# Changes to a minibinder against a Drosophila ZAD domain-containing protein

The binder covered a mostly helical surface of its target, a ZAD domain-containing protein from Drosophila, where arginine and lysine side chains lay among hydrophobic ones. Every structure and every effect on binding described here was computed, and none was measured.

Target sequence: MSENEGSLTRRIAFVNPNDLDLTDCCRICKCRATVENGIKLRPLFNGRRLTRIIANTVHIEIKDIQGLPRFLCEKCLNILKTFSIFQVDFRRSEEEFKMAIEARRTYQMDTLMEFSTAIEMEKQRENDQKNAALVTNFLKKAKKTSKSKSKLQN

Starting binder, 66 residues: MKGLLILSFKTEEEAQFYYDVFFLLIDEEEDNEDVRAEITEDNGETYYLKIYFKNPEKYQFAINIL

The two are predicted to dock like this:
């Protein structure tokens, strides 16, 4: 039994205390903005919008902890934008496909009900024709009897 | 306001996602004089993202994406 807290407690790297200050880089890709490279950093915690988008994307709730990066580079921001557009497109497609499948099922069910109704109407029509024939035969017998009676009265 | 976009969702989380994506796409941190957004609910069953535009042409690209 050598399994404890897993990889989180397996080792704690010893680092120069100055290396613990990561505030001058992008929170995602760790790039540093310098005058020479022209990389621009945007505040990550100005509101909750970016952190909610990140949580939705990778299921990590990023907190504003002192000593950690508070910025996001333009490259990472564009990746989040592109992925957010992909998510919107995918959600729309999923919704449309679900609606199409439901419409197909409704159409198929309606068609089966139409066939079932037509069968019942045909059975009822056949019964109505049979009953009409019985009534017709009854009236023919009654008319024949009445005709004989009318002949005697005359 | 001359324009209104209304999206409906089953959960507040979904509505919040689209709210965040919209403002991300237009590079704005919050409501301004050109656009205002709010999330409302109907008895906890349906959540609406309502986005009001002074001039919808300004943000047509984001409207088309949503």
């Amino acid at each position: 039994m050598s399994e404890n807290e897993g990889s989180l407690t397996r080792r704690i790297a010893f680092v120069n205390p100055n290396d613990l200050d990561l505030t001058d880089c992008c929170r995602i890709c760790k790039c540093r903005a310098t005058v020479e490279n022209g990389i621009k950093l945007r505040p990550l915690f100005n509101g909750r919008r970016l952190t909610r988008i990140i949580a939705n994307t990778v299921h990590i709730e990023i907190k504003d902890i002192q000593g950690l990066p508070r910025f996001l580079c333009e490259k990472c921001l564009n990746i989040l934008k592109t992925f957010s557009i992909f998510q919107v497109d995918f959600r729309r497609s999923e919704e449309e496909f679900k609606m199409a499948i439901e419409a197909r099922r409704t159409y198929q069910m309606d068609t089966l009900m139409e066939f079932s109704t037509a069968i019942e109407m045909e059975k009822q029509r056949e019964n109505d024709q049979k009953n009409a024939a019985l009534v017709t035969n009854f009236l023919k017998k009654a008319k024949k009897t009445s005709k004989s009676k009318s002949k005697l009265q005359n | 306001m001359k324009g209104l976009l209304i999206l409906s969702f089953k959960t507040e989380e979904e509505a919040q996602f689209y709210y965040d994506v919209f403002f991300l796409l237009i590079d704005e941190e919050e409501d301004n004089e050109d656009v205002r957004a709010e999330i409302t609910e109907d008895n906890g069953e349906t959540y609406y993202l309502k986005i009001y535009f002074k001039n919808p042409e300004k943000y047509q690209f984001a409207i088309n994406i949503l």

The binder's first helix lay across the target's Arg49, Arg52, Ile53, Asn56 and the stretch from Lys81 to Arg91. The acidic loop after that helix reached the target's Arg42 and Arg49, while the binder's C-terminus met Ile85 and Arg92. Each mutant was built on the best design so far, the incumbent, and compared with it. Changes came in groups, so their individual contributions could only be inferred.

## Y19A/E30D

In silico, Y19A/E30D raised affinity for the target. In the binder's first helix, Tyr19 had made no steady contact, and Ala19 only grazed target Arg49. In the loop, Glu30 had hardly reached that arginine, whereas the shorter Asp30 formed a salt bridge with it. Binder Asp20 also gained a bridge to Arg49, and Leu24 reached target Leu80. Better charge pairing plausibly helped, and this mutant became the incumbent.

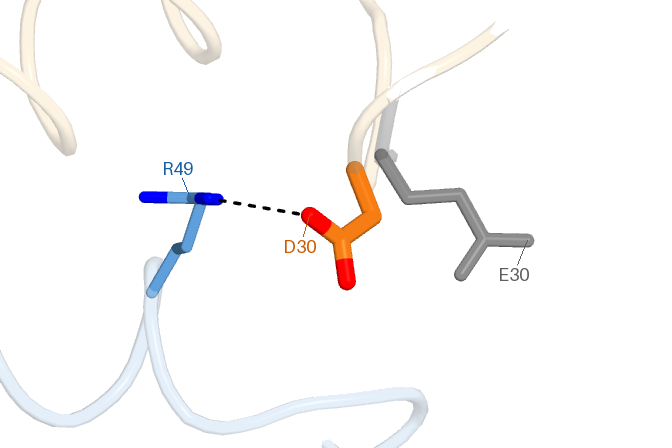
E30D beside target Arg49, with the old side chain gray, the new one orange and target residues blue. Each close-up shows one of several predicted models, with close polar atoms joined by dashes; only those that persist from model to model count as bonds in the text.

## Y18I/A19K

Two changes were made to the binder, Y18I/A19K, and predicted binding declined. The ring of Tyr18 had rested against target Val88 and Arg91, but the smaller isoleucine only brushed Val88. Lys19 brought a positive charge near target Arg49 without adding real contact. Binder Asp27 also lost its salt bridge to target Lys81. The incumbent stayed.

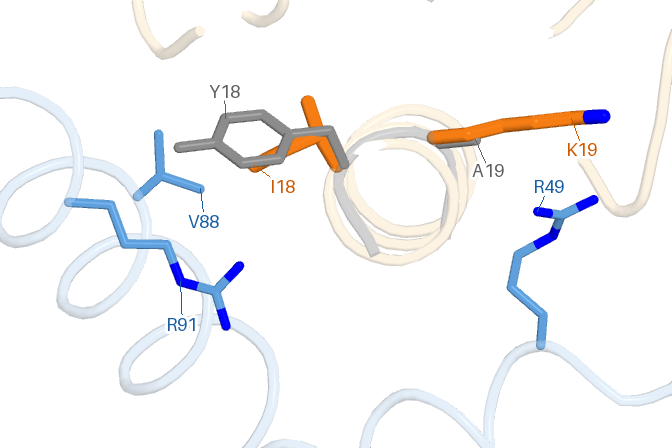
Y18I/A19K with target Arg49, Val88 and Arg91.

## F17W/E29D/N64K

Following F17W/E29D/N64K, the modelled complex was more stable. Trp17 kept the phenylalanine's contacts with target Asn56, Gln87 and Arg91, while its larger ring reached Val88 and hydrogen-bonded to Asn56. In the loop, Asp29 traded hydrogen bonds involving target Gly47 and Arg49 for a salt bridge to Arg42 and a hydrogen bond to Asn46. Binder Asp31 gained a bridge to Arg49, and Lys64 only skimmed target Arg92. All three changes were carried forward.

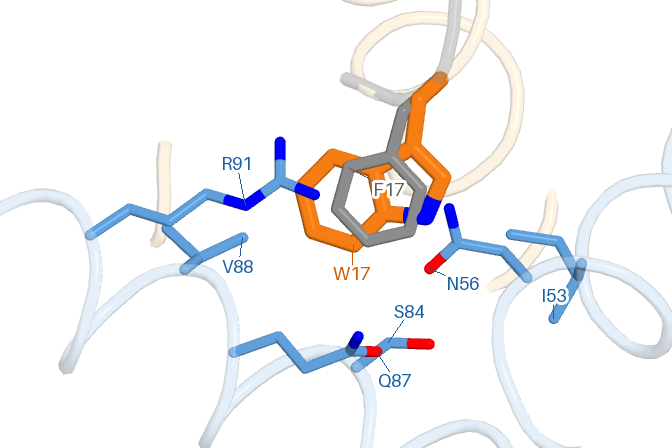
F17W among target Asn56, Gln87, Val88 and Arg91.

## D20E/E28Q/L66Y

The predicted affinity conferred by D20E/E28Q/L66Y trailed the incumbent's by far. Asp20 had bridged target Arg49 and Arg52, but the longer glutamate bridged only Arg52, suggesting that reach mattered as well as charge. Gln28 removed a loop charge and stayed peripheral. Terminal Tyr66 touched target Val88 and kept the backbone hydrogen bond to Arg92, while binder Asp29 lost its bridge to Arg42.

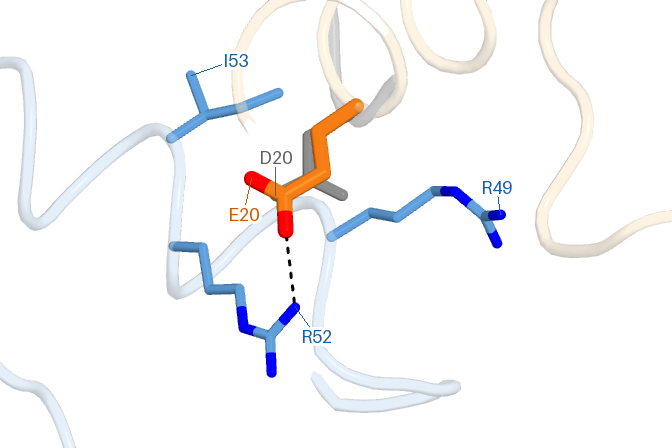
D20E with target Arg49, Arg52 and Ile53.

## W17Q/D20L

In silico, W17Q/D20L lowered affinity sharply. The binder could no longer be placed reliably, so its new contacts were unknown. Glutamine removed the broad ring that had spanned target Asn56 and Arg91, and leucine removed the carboxylate shared by Arg49 and Arg52. Either loss could have contributed.

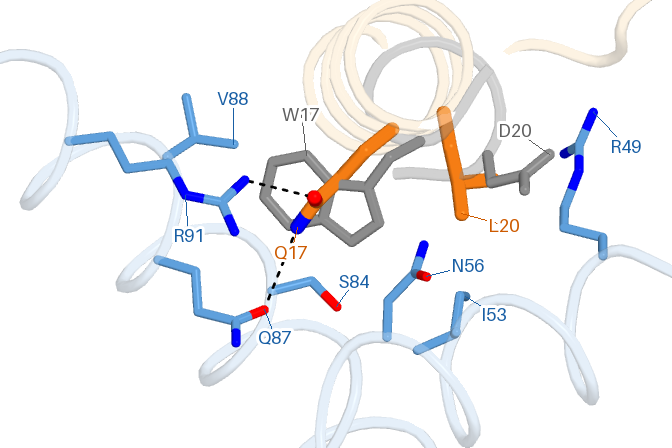
W17Q/D20L with target Arg49, Ile53, Asn56 and Arg91.

## L25Y/E28R

The binder received L25Y/E28R, and the computed outcome was a steep decline. Tyr25 lay against target Lys81 and Ile85, as the leucine had, but the binder's Leu24 lost Leu80 and its Asp27 lost Lys81. The bulkier ring may have displaced these neighbours. Arg28 also reversed a charge near target Arg49, which was probably unwelcome on so basic a surface.

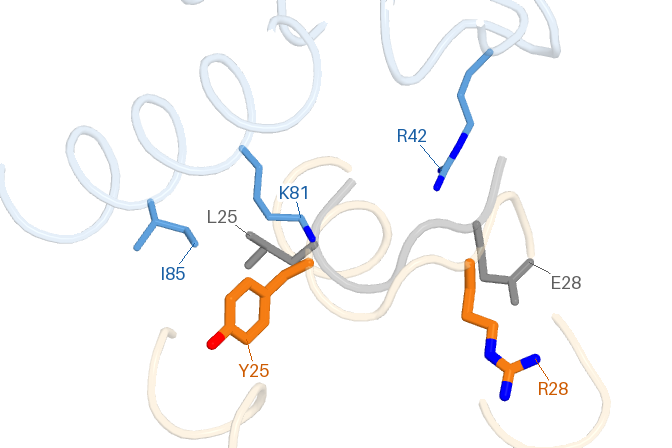
L25Y/E28R with target Arg42, Lys81 and Ile85.

## F23L/L25K/E28Y

Following F23L/L25K/E28Y, the predicted complex was much less stable. Leu23 still leaned on target Arg49, and Tyr28 scarcely met it. Lys25 kept target Ile85 but lost Lys81, possibly through repulsion between the lysines. The binder settled in a different position, without the hydrogen bond from its Trp17 to Asn56 or the bridge from its Asp20 to Arg49.

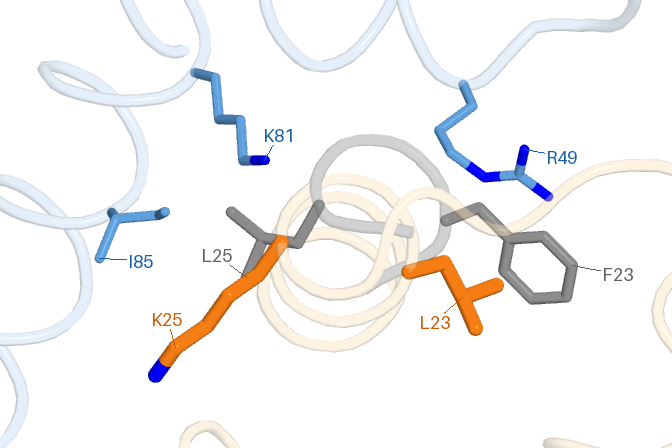
L25K and F23L with target Arg49, Lys81 and Ile85.

## Q16L/F23R

The modelled affinity conferred by Q16L/F23R fell far short of the incumbent's. Gln16 had lain along target Arg52, a contact that leucine did not hold. Arg23 stayed against target Arg49 but replaced a neutral ring with a like charge. It may have disturbed that arginine's pairing with binder Asp20, since their salt bridge disappeared.

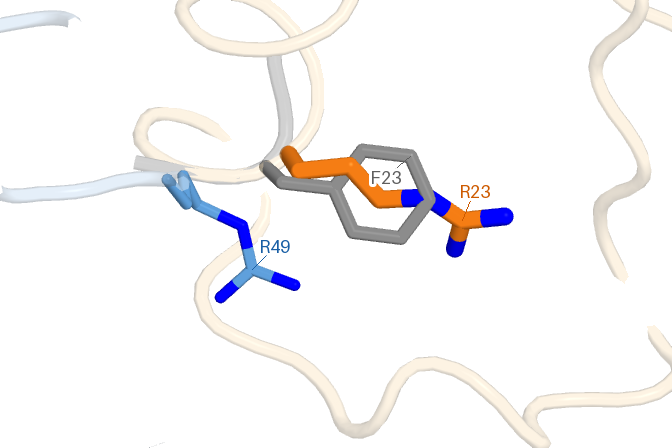
F23R beside target Arg49.

## D20S/L25N/E28V

In silico, D20S/L25N/E28V greatly reduced affinity. Ser20 offered a hydrogen bond to target Arg52 in place of two salt bridges. Asn25 hydrogen-bonded to target Ser84 and kept Ile85 but lost Lys81, and Val28 made no lasting contact. The new hydrogen bonds were apparently poor substitutes for charge pairing and hydrophobic cover.

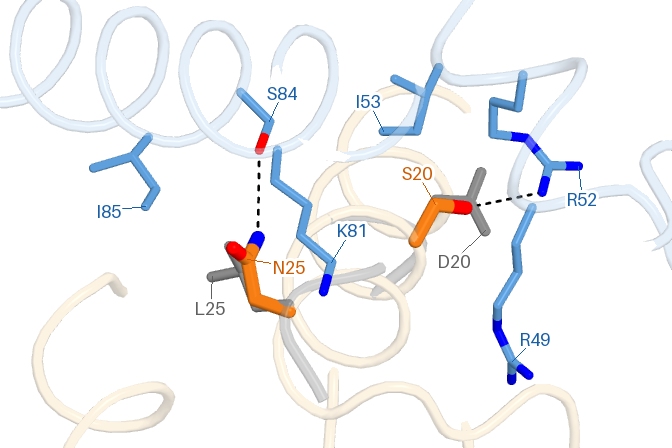
D20S and L25N with target Arg49, Arg52, Lys81, Ser84 and Ile85.

## E14W/D20N/D29H

The changes E14W/D20N/D29H brought a large decline in predicted binding. No dependable arrangement of the complex emerged. Glu14 had been only marginally near target Arg91, but Asp20 and Asp29 had supplied salt bridges to Arg49, Arg52 and Arg42. Asparagine resembles aspartate in shape without its charge, and the loss of three acids was a likely cause.

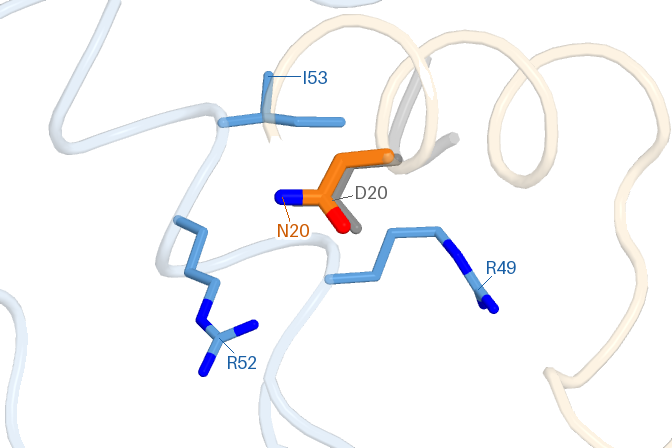
D20N with target Arg49, Arg52 and Ile53.

## E14K/W17L/I65V

Following E14K/W17L/I65V, the computed complex was less stable. Lys14 put a positive charge close to target Arg91. Leu17 still touched Asn56 and Arg91 but gave up Gln87, Val88 and the indole's hydrogen bond. In the second helix, Val65 preserved the isoleucine's contacts with target Ile85 and Arg92, so repulsion and the smaller side chain at 17 were the more visible costs.

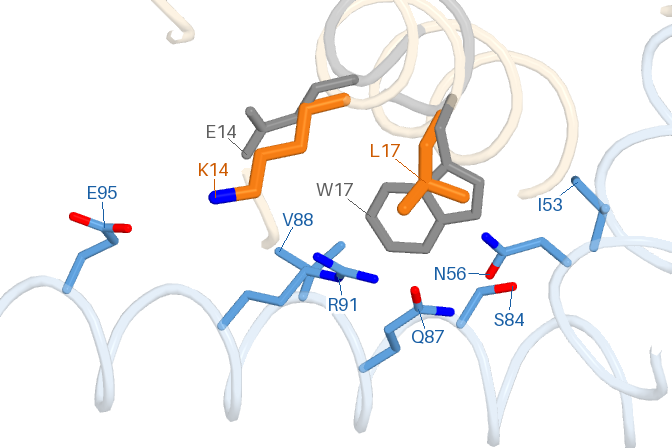
W17L and E14K with target Asn56, Gln87, Val88 and Arg91.

## D20W/F23Q/E28Y

The affinity expected from D20W/F23Q/E28Y was far below the incumbent's. The binder's position became too uncertain for contacts to be assigned. Tryptophan put a bulky neutral ring where a small acid had fitted against target Arg49, Arg52 and Ile53. The mutant also lacked the Phe23 ring beside Arg49 and the loop charge of Glu28.

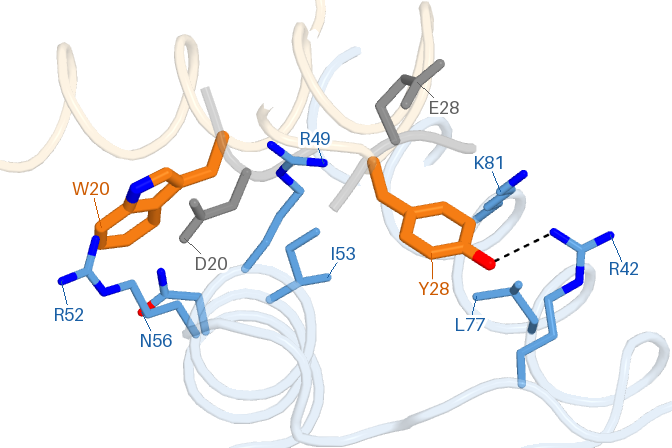
D20W and E28Y with target Arg42, Arg49, Arg52 and Ile53.

## L24N/E28F

In silico, L24N/E28F lowered affinity. Leu24 had nestled among target Ile53, Leu77, Leu80 and Lys81. Polar Asn24 lost both leucines, as might be expected in a largely hydrophobic recess, while Phe28 only grazed target Arg49. The binder moved, and the salt bridges from its Asp20 to Arg49 and its Asp29 to Arg42 were lost.

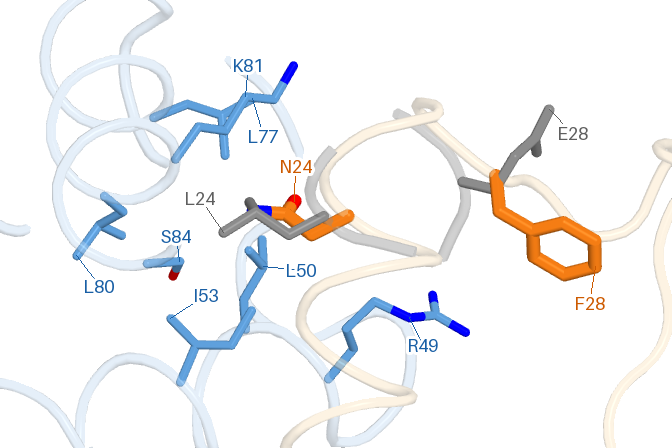
L24N/E28F with target Arg49, Ile53, Leu77, Leu80 and Lys81.

## E14Q/Q16E/F23D

The binder was given E14Q/Q16E/F23D, and modelled binding declined severely. Neither Gln14 nor Glu16 held a target contact. Asp23 replaced the ring's packing against target Arg49 with a backbone hydrogen bond, and the binder's Trp17, Leu24 and Asp29 all lost interactions. Adding acid near an arginine was not enough here, perhaps because the ring had helped seat the helix.

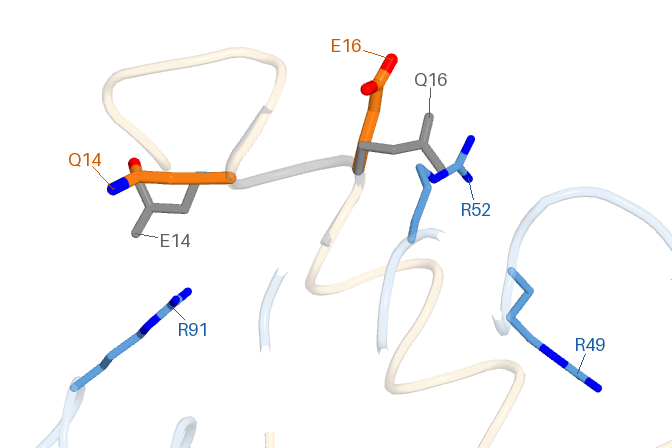
Q16E and E14Q with target Arg49, Arg52 and Arg91.

## Q16N/L25A/D27E

Following Q16N/L25A/D27E, the predicted complex was far less stable. Asn16 remained against target Arg52, while the small Ala25 kept Ile85 but lost Lys81. Loop residue Asp27 had bridged both target Arg42 and Lys81, whereas Glu27 held only Lys81. As at position 20, the longer acid served one partner instead of two. A new bridge from binder Glu14 to Arg91 did not compensate.

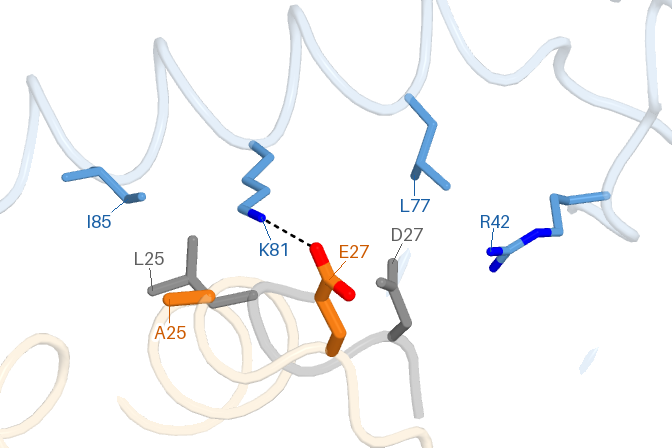
D27E and L25A with target Arg42, Lys81 and Ile85.

## L24Y/E28Q/D29L

The computed affinity conferred by L24Y/E28Q/D29L lagged far behind the incumbent's. No trustworthy binding geometry remained. Tyrosine may have been too large for the leucine's recess by target Ile53 and Leu80. The loop also shed two acids, including Asp29, which had engaged target Arg42 and Asn46.

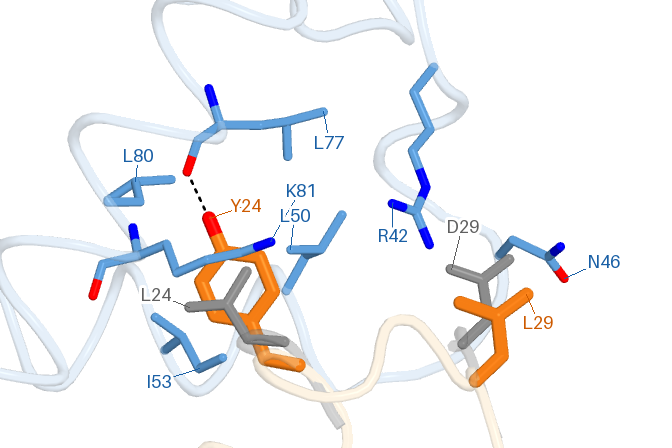
L24Y and D29L with target Arg42, Asn46, Ile53 and Leu80.

## K10E/Q16E/D30N

In silico, K10E/Q16E/D30N raised affinity. Glu16 kept the glutamine's contact with target Arg52 and added a salt bridge, which it had not done alongside E14Q/F23D. Asn30 exchanged the bridge to target Arg49 for a hydrogen bond to the Asn46 backbone, while binder Asp29 lost its own hydrogen bond to Asn46. Position 10 stayed out of contact, although its charge reversal may have suited the basic surface. This mutant became the incumbent.

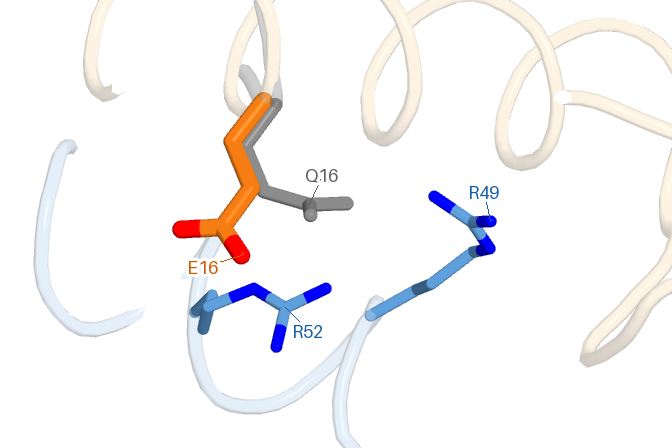
Q16E with target Arg49 and Arg52.

## Y18I/N30D/I65V

The changes Y18I/N30D/I65V produced a decline in predicted binding. Asp30 regained its bridge to target Arg49 in place of the Asn46 hydrogen bond, and Val65 retained the contacts with Ile85 and Arg92. Ile18 again lost target Arg91 and only brushed Val88, which binder Leu66 also ceased to touch. Thinner cover over Val88 was a plausible cause, and the incumbent stayed.

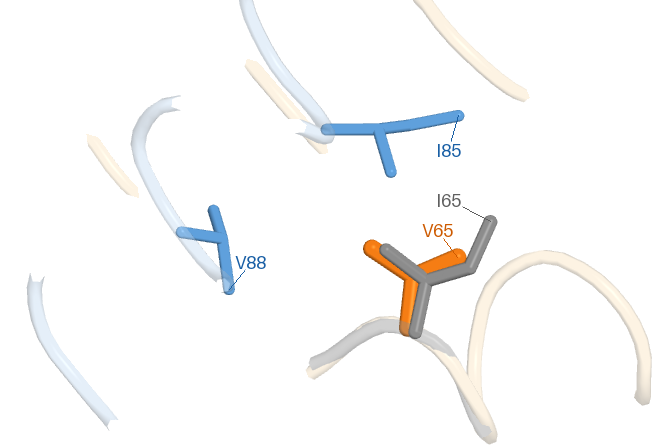
I65V with target Ile85 and Val88.

## The best design and what the target wanted

The best design carried K10E/Q16E/F17W/Y19A/E29D/E30N/N64K. Its interface was modelled with confidence, and its predicted binding was far better than that of the start.

Final binder: MKGLLILSFETEEEAEWYADVFFLLIDEDNDNEDVRAEITEDNGETYYLKIYFKNPEKYQFAIKIL

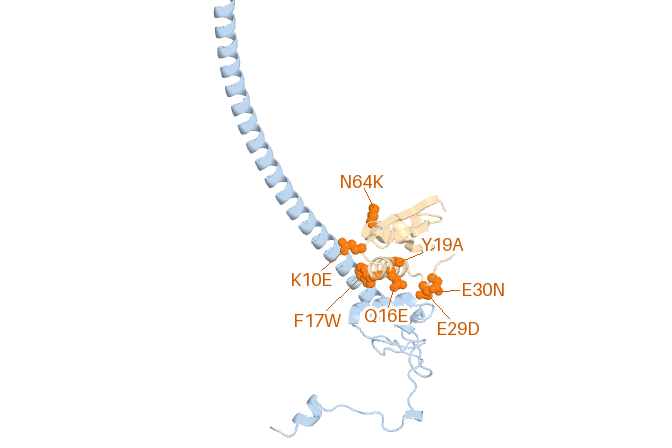
The whole final complex, with the target pale blue, the binder pale orange and side chains that differ from the start as orange spheres.

The predictions favored acids placed to match the target's basic residues. Binder Asp20 paired with Arg49 and Arg52, and Asp27 with Arg42 and Lys81. Glu16, Asp29 and Asp31 added bridges to Arg52, Arg42 and Arg49, respectively. Position 30 could be neutral, with asparagine bonding to the target's backbone.

They also favored aromatic rings at binder positions 17 and 18 over target Val88 and Arg91, and at 23 against Arg49. Leucines at 24 and 25 covered the patch around target Leu80, Lys81 and Ile85, while Ile65 and Leu66 added hydrophobic contact and backbone hydrogen bonds to Arg92.

Although no change was tested alone, the predictions argued against replacing Asp20, lengthening Asp27, shrinking the rings, putting polar or bulkier residues at 24 and 25, and bringing positive charge close to the target's arginines. Every mutant that replaced Glu28 also fared worse despite that residue's scant contact, which may have reflected either its charge or the accompanying changes.